# Editing an antibody against an RNA polymerase domain

The starting design is an antibody Fv, with heavy (HC) and light (LC) chains numbered sequentially. It sits across helices and loops of its target, a bacterial RNA polymerase alpha subunit C-terminal domain-containing protein.

Target: MEAKNTTSPFGKLGNPAQRALANAGITTLQQLSTFTEKEILKLHGMGKASLPILRSALEQVGLAFAG

Starting design: VH: QVQLVQSGAEVKKPGSSVKVSCKASGGTFGLQRDGWVRQAPGQGLEWVGSVIPILGSANYARKFQGRVTITADKSSNIAYMELTSLRFEDTAVYYCARFGTVTTPGGVTVLLWGLGVWGQGTTVTVSS VL: QSALTQPPSASGSPGQSVTISCTGTYNNIGYGNFVSWYQQHAGKVPKLMIFEVSNRPSGVPDRFSGSKSGNTASLTVSGLQAEDEADYYCSSLPSGSNYIVFGGGTKLTVL

Modelled complex:
Amino acid sequence: MEAKNTTSPFGKLGNPAQRALANAGITTLQQLSTFTEKEILKLHGMGKASLPILRSALEQVGLAFAG
Amino acid sequence: QVQLVQSGAEVKKPGSSVKVSCKASGGTFGLQRDGWVRQAPGQGLEWVGSVIPILGSANYARKFQGRVTITADKSSNIAYMELTSLRFEDTAVYYCARFGTVTTPGGVTVLLWGLGVWGQGTTVTVSS
Amino acid sequence: QSALTQPPSASGSPGQSVTISCTGTYNNIGYGNFVSWYQQHAGKVPKLMIFEVSNRPSGVPDRFSGSKSGNTASLTVSGLQAEDEADYYCSSLPSGSNYIVFGGGTKLTVL
């Protein structure tokens, strides 16, 4: 019944977006918060659809994208 | 492992510009961030700005917006900081510094939030 | 004025412990903010002692430790040695900002 989803501190990202963060060395929300949304969108495999997910994950712990 | 070597000392007149270079030697992780910090004589550390060389993305402290440009040439591993409209208060040692990385036993390279490698500093003196 | 407040000086005798405070706001220390600490001997370049609140880089002795509580980050130097005499700076990234702020620095004297 429950789907087996990839879990991460970043919420339910698609595999390309998860790989983009991992390849960039971004493994925590605190690390993510050091980048602007514009910088994150420059990562290969990172689409605009991931930004609301990432924004929500940051907000839940009182963080925000830089800038 | 990585070393940062900066260009030599500069003496400049008020109203002129200075461009300091910072060459990285050794390995580079793709999203490493190069920061610029200055220290006036007898004073503390002050953030100027940074660049992510791979992305070309630069950010500046509000105090320097409009007067500073930070760039990087990733093919040569040289970053530059240019400060224009120099004033006497811009007299300082200017450091480049690089945020660190660590590679886990599983082979994952993680960005660290801390300036782990520092250049030797470039003294800029603004004098008439 | 610095965005992060440090005492201008601190002192201790060899073998004792000294704690240096770095006080900011909720926005720049109090929540999930990263905090780093730098040591600078006179005439030398700064050296990273603590990153991400409490982590030590390779080669930094374990007598240097970092923590934070509320809006205050702290650097503790235990087993104080003469070579620890230096200036110490904290830094943080305010939430939502794209620039670092530094504390004003603390001169640590070993008596």
């Amino acid at each position: 019944m429950e789907a087996k989803n990839t879990t991460s501190p970043f919420g339910k990202l698609g595999n390309p977006a998860q790989r983009a963060l991992a390849n960039a060395g971004i493994t925590t929300l605190q690390q993510l918060s050091t980048f602007t949304e514009k910088e994150i969108l420059k990562l290969h495999g990172m689409g605009k659809a991931s930004l609301p997910i990432l924004r929500s994950a940051l907000e839940q712990v009182g963080l925000a994208f830089a800038g | 492992q990585v070393q940062l070597v900066q260009s030599g000392a500069e003496v400049k007149k008020p109203g002129s510009s200075v461009k300091v270079s910072c060459k990285a030697s050794g390995g580079t992780f793709g999203l490493q961030r190069d920061g610029w910090v200055r220290q006036a004589p007898g004073q503390g550390l002050e953030w100027v700005g940074s660049v992510i060389p791979i992305l070309g993305s630069a950010n500046y402290a509000r105090k320097f917006q409009g007067r500073v440009t930070i760039t990087a040439d990733k093919s040569s591993n040289i970053a530059y900081m240019e400060l224009t409209s120099l004033r006497f208060e811009d007299t300082a040692v200017y450091y480049c510094a690089r945020f660190g990385t660590v590679t886990t036993p599983g082979g994952v390279t993680v960005l660290l939030w801390g300036l782990g490698v520092w250049g030797q500093g470039t003294t800029v003196t603004v004098s008439s | 004025q610095s965005a992060l407040t440090q005492p201008p000086s601190a002192s201790g005798s060899p073998g004792q412990s000294v704690t240096i405070s770095c006080t900011g706001t909720y926005n720049n220390i109090g929540y999930g903010n990263f905090v780093s600490w730098y040591q600078q001997h006179a005439g030398k370049v700064p050296k990273l002692m603590i990153f991400e609140v409490s982590n030590r880089p390779s080669g930094v002795p374990d007598r240097f430790s970092g923590s934070k509580s509320g809006n205050t980050a702290s650097l503790t130097v235990s087993g104080l040695q003469a070579e620890d005499e230096a200036d110490y700076y904290c830094s943080s990234l305010p939430s939502g900002s794209n620039y670092i702020v530094f504390g004003g620095g603390t001169k640590l004297t070993v008596l």

HC loops cover target F35 and reach E39 and K42, while LC loops meet Q30, V61, G62 and the terminal G67. Both chains touch T34. Residues without a chain label are the target's. All structures and outcomes here are computed, with nothing measured in a lab.

## Variant 1

Q: HC T109 grazes G25, and LC G96 hydrogen-bonds to G67, backbone to backbone. Do HC T109→P and LC G96→S favour binding or disfavour it?

A: They strongly disfavour it in the prediction, so the start stays. No reliable pose emerges. Both edits restrict backbone freedom, which these loops may need.

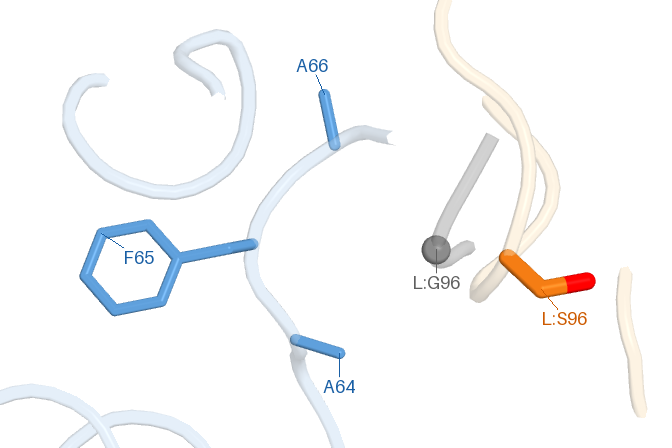
LC G96→S beside A64, F65 and A66, with old side chains gray, new ones orange and target residues blue. The close-ups each come from a single predicted structure, whose polar contacts are dashed; the text counts only contacts that most of the models share.

## Variant 2

Q: The LC G32 backbone hydrogen-bonds to Q30, and LC N98 rests against G67. What's the binding verdict on LC G32→N with LC N98→E?

A: Unfavourable: weaker predicted binding, and neither is kept. The placement is uncertain, but asparagine may crowd Q30, or glutamate may repel the target's terminal carboxylate.

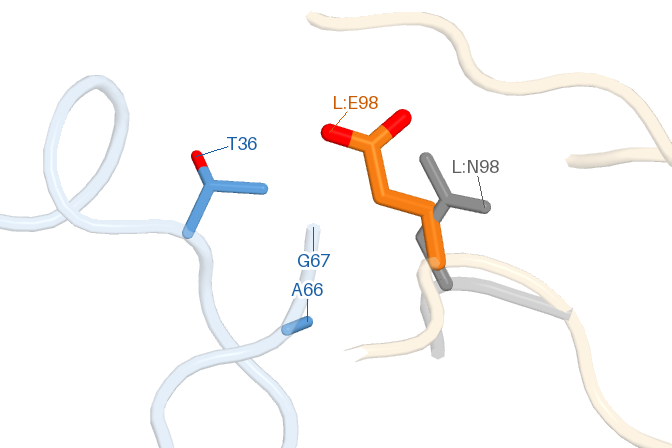
LC N98→E with T36, A66 and G67.

## Variant 3

Q: HC I52 lies against F35, and LC L93 against T34. Do HC I52→M and LC L93→V make the binder stick better?

A: No, modelled binding is worse, and both are dropped. No dependable pose is found. Both residues stay hydrophobic, so shape may matter here.

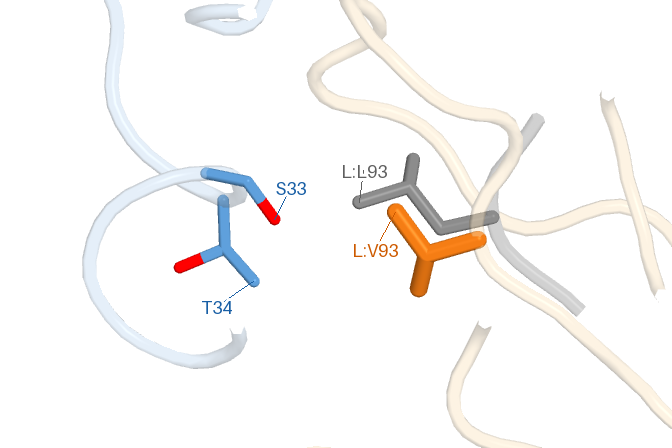
LC L93→V near S33 and T34, overlaid on the earlier pose.

## Variant 4

Q: HC L55 presses on E39 and K42, also hydrogen-bonding to K42 through its backbone. LC F34 touches Q30. Do HC L55→V and LC F34→W help or hinder binding?

A: They are predicted to hinder it and are discarded. The pose is unresolved; valine may fall short, or tryptophan may be too large.

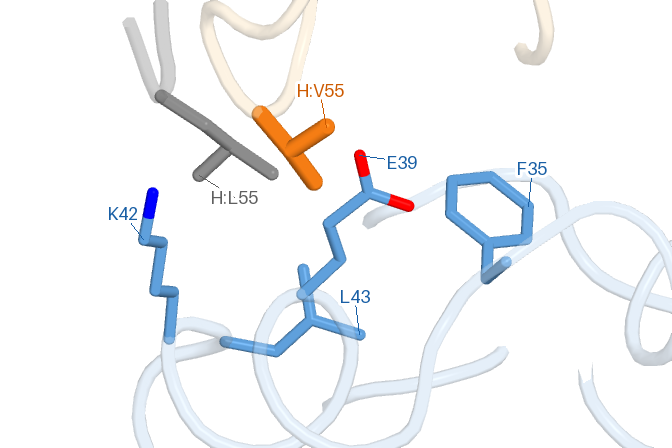
HC L55→V with F35, E39, K42 and L43.

## Variant 5

Q: HC R33 hydrogen-bonds to the T34 backbone, and HC L55 meets E39 and K42. What's the verdict on HC R33→S with HC L55→Y?

A: Very unfavourable: much weaker predicted binding, so neither stays. The contacts are uncertain. Serine probably cannot match arginine's reach, and tyrosine may fit leucine's space poorly.

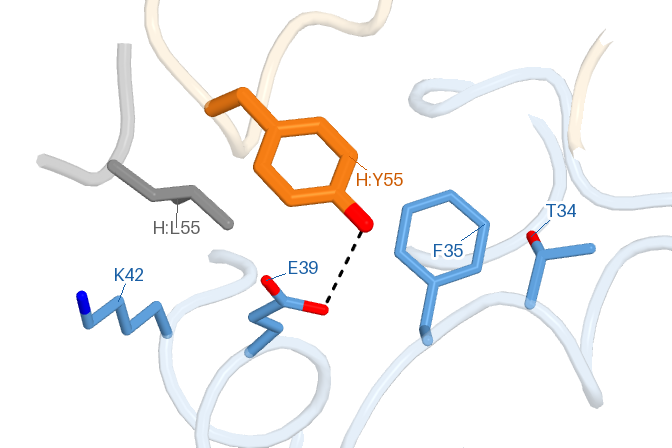
HC L55→Y with T34, F35, E39 and K42.

## Variant 6

Q: HC L31 nestles against A24, F35 and L43. LC Y31 covers V61 and G62, hydrogen-bonding to the V61 backbone. Would HC L31→F and LC Y31→W tighten binding?

A: No, computed binding weakens, and both are dropped. There is no trustworthy pose. Either larger side chain could disturb the fit, and tryptophan lacks tyrosine's hydroxyl.

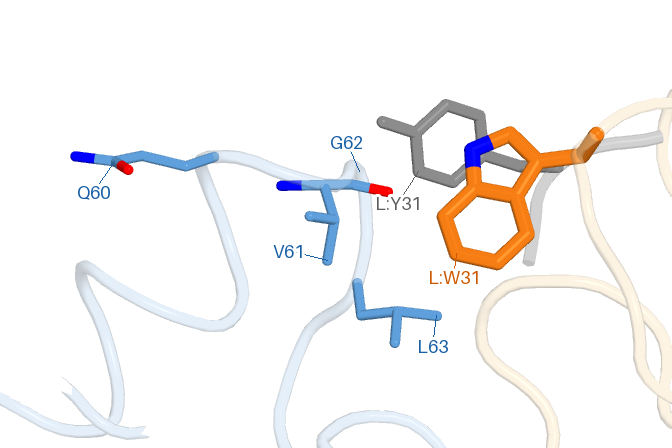
LC Y31→W with Q60, V61, G62 and L63.

## Variant 7

Q: HC V110 brushes G25, T27 and Q31, while LC G96 pairs with the G67 backbone. Is binding favoured by HC V110→L and LC G96→F?

A: It is heavily disfavoured in the model, and neither is retained. The pose is unclear. Together with variant 1, this hints that LC 96 tolerates side chains poorly, though neither variant isolates it.

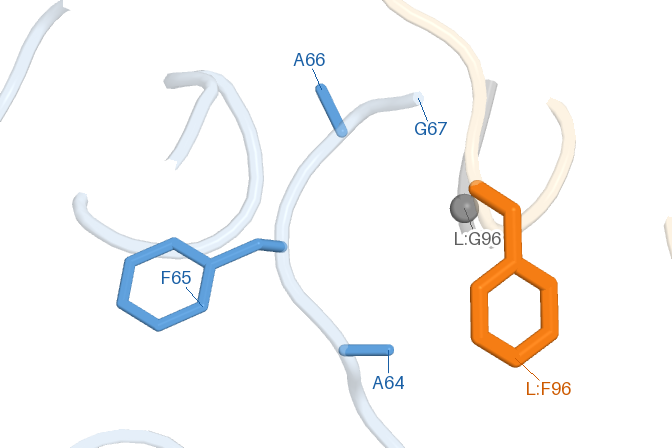
LC G96→F with A64, F65, A66 and G67.

## Variant 8

Q: HC I52 contacts F35, and HC L55 contacts E39 and K42. What's the binding verdict on HC I52→R with HC L55→D?

A: Far weaker predicted binding, so both go. No convincing pose appears. Burying charge against F35 is probably costly, and aspartate could repel E39.

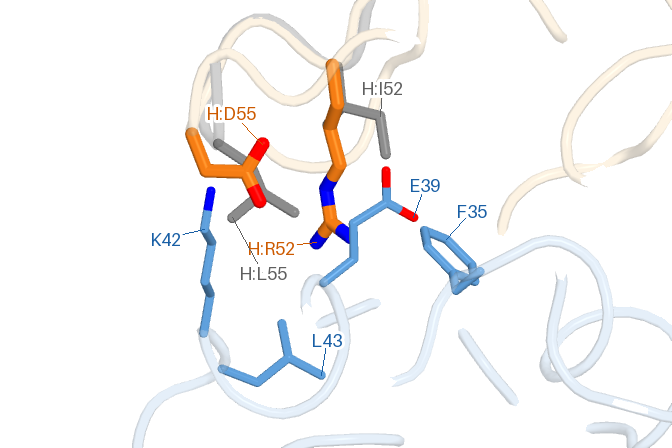
HC I52→R and L55→D near F35, E39, K42 and L43, overlaid on the earlier pose.

## Variant 9

Q: HC I52 sits on F35, and HC V110 skims G25, T27 and Q31. Do HC I52→V and HC V110→L improve the grip?

A: No, predicted binding is much worse, and neither is kept. Without a reliable pose, the cause is unclear. Valine may cover F35 less well, but HC V110→L, shared with variant 7, is also suspect.

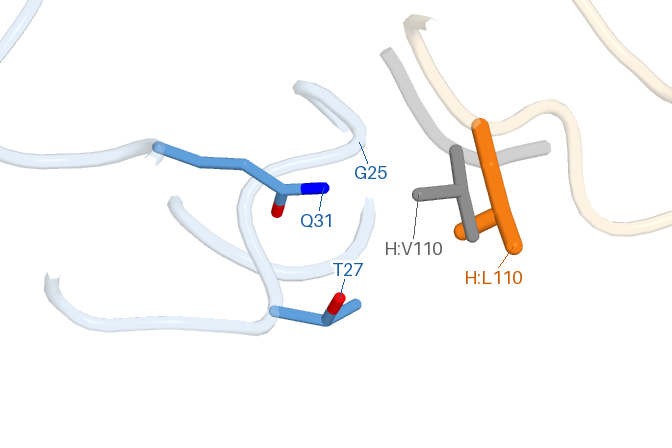
HC V110→L near G25, T27 and Q31, overlaid on the earlier pose.

## Variant 10

Q: HC L31 touches A24, F35 and L43, while HC V110 lies at the interface's edge. Do HC L31→I and HC V110→D favour binding or disfavour it?

A: They disfavour modelled binding, so the start remains the best design so far. The placement is uncertain. Isoleucine's different branching may fit poorly, or aspartate may unsettle its loop.

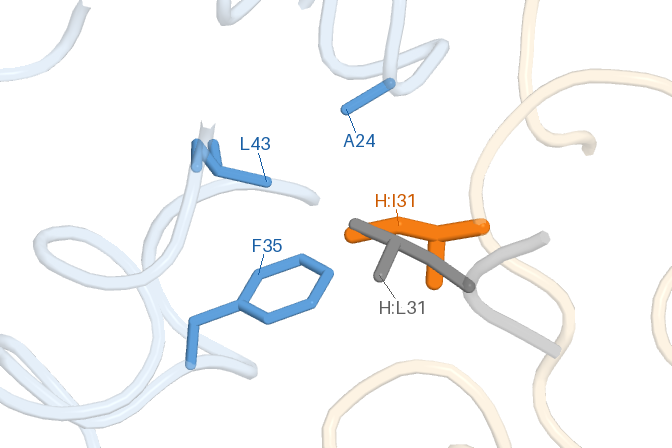
HC L31→I with A24, F35 and L43.

## Variant 11

Q: HC L112 has no stable target contact, and LC S95 grazes G62, L63 and A64. What's the verdict on HC L112→K with LC S95→R?

A: Favourable: stronger predicted binding, and both carry forward. LC R95 hydrogen-bonds to the G62 backbone, though LC Y31 loses its packing against V61. HC K112 stays clear of the target. Arginine's reach to an exposed carbonyl plausibly helps, but lysine could contribute indirectly.

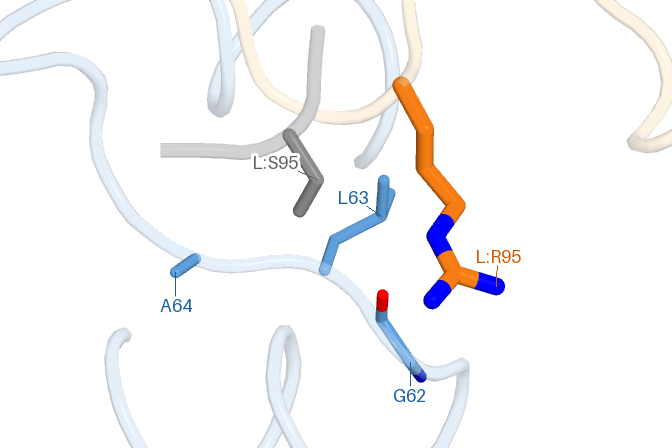
LC S95→R with G62, L63 and A64.

## Variant 12

Q: Neither HC G56 nor HC G100 touches the target consistently. Do HC G56→D and HC G100→L make the binder stick better?

A: Yes, computed binding improves, giving a new best design so far. HC D56 brushes K42, HC L100 makes no steady contact, and HC N59 gains a hydrogen bond to E39. These contacts explain little; charge attraction to K42 or firmer loops might contribute.

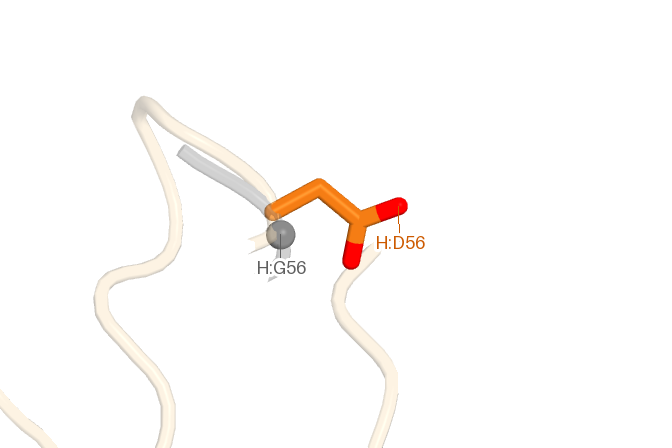
HC G56→D, with no target residue close enough to draw.

## Variant 13

Q: HC L111 now only grazes Q31, while LC R95 rests on G62 and hydrogen-bonds to its backbone. Do HC L111→Q and LC R95→S help or hinder?

A: They hinder predicted binding, so variant 12 stays. HC Q111 still grazes Q31, and LC S95 merely brushes L63. HC R33 gains contacts with T34 and F35, apparently too little compensation. Losing the G62 bond is a likely cause, consistent with variant 11, though glutamine may share the blame.

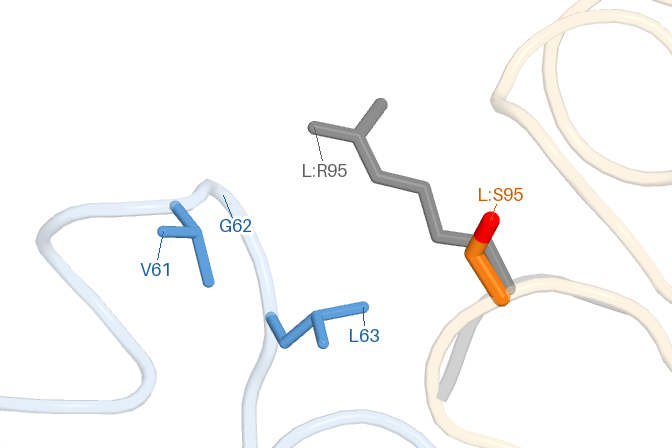
LC R95→S with V61, G62 and L63.

## Variant 14

Q: HC I54 has no lasting target contact, and HC N59 hydrogen-bonds to E39. What's the binding verdict on HC I54→T with HC N59→R?

A: Favourable: predicted binding strengthens, and both are kept. HC R59 forms a salt bridge with E39 and hydrogen-bonds to the T34 backbone, while HC T54 stays uninvolved. The HC D56 backbone bonds to K42, and LC F34 and LC L93 settle against T34. LC Y31 loses packing with L63, and LC N98 with A66. Arginine's long, positive side chain probably helps by joining two sites, though its effect is not isolated.

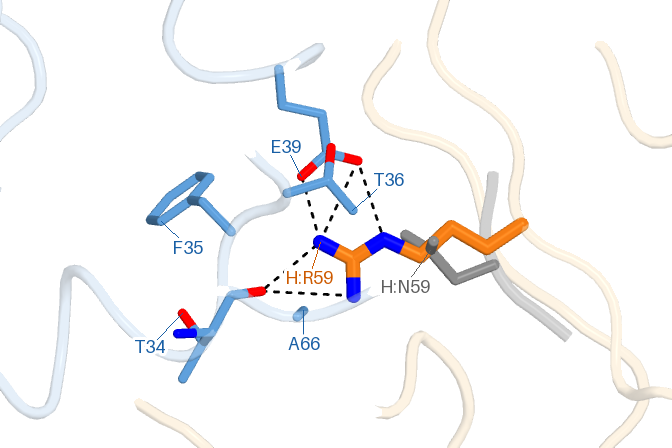
HC N59→R with T34, F35, T36, E39 and A66.

## Variant 15

Q: HC F29 now lacks steady target contact, and HC W113 leans on T34. Do HC F29→S and HC W113→F strengthen binding?

A: No, predicted binding stays roughly where it was, and neither is adopted. HC S29 remains uninvolved and HC F113 only skims T34, while HC I52 gains contact with E39, perhaps offsetting that loss.

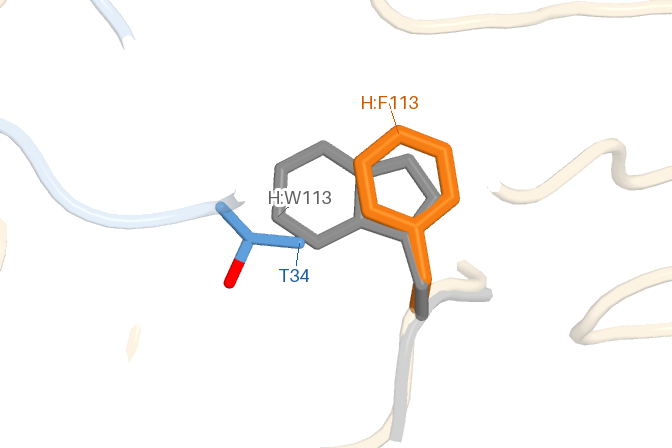
HC W113→F beside T34.

## What this target wants

Variant 14 is the overall best, with a confidently modelled interface and far stronger predicted binding than the start. It carries HC I54→T, G56→D, N59→R, G100→L and L112→K, plus LC S95→R.

Final design: VH: QVQLVQSGAEVKKPGSSVKVSCKASGGTFGLQRDGWVRQAPGQGLEWVGSVIPTLDSARYARKFQGRVTITADKSSNIAYMELTSLRFEDTAVYYCARFLTVTTPGGVTVLKWGLGVWGQGTTVTVSS VL: QSALTQPPSASGSPGQSVTISCTGTYNNIGYGNFVSWYQQHAGKVPKLMIFEVSNRPSGVPDRFSGSKSGNTASLTVSGLQAEDEADYYCSSLPRGSNYIVFGGGTKLTVL

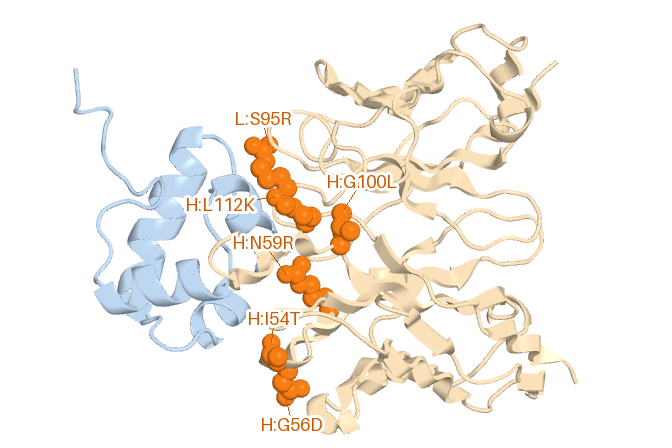
The final complex, with the target pale blue, the binder pale orange and changed side chains as orange spheres.

The predictions favour a closely fitted hydrophobic centre: HC L31, I52 and L111 against F35, with HC L55 spanning E39, K42 and L43. HC W113, LC F34 and LC L93 cover T34, although phenylalanine at HC 113 seems tolerable.

Around this centre, they favour long hydrogen-bond donors: HC R33 and R59 for the T34 backbone, and LC R95 and Y31 for the G62 and V61 backbones. HC R59 and S57 engage E39, while the backbones of LC G32 and G96 meet Q30 and G67.

Because edits came in pairs, individual warnings are tentative. The predictions argue against replacing those two glycines, shortening HC R33 or LC R95, changing HC V110, or reshaping or charging the hydrophobic centre.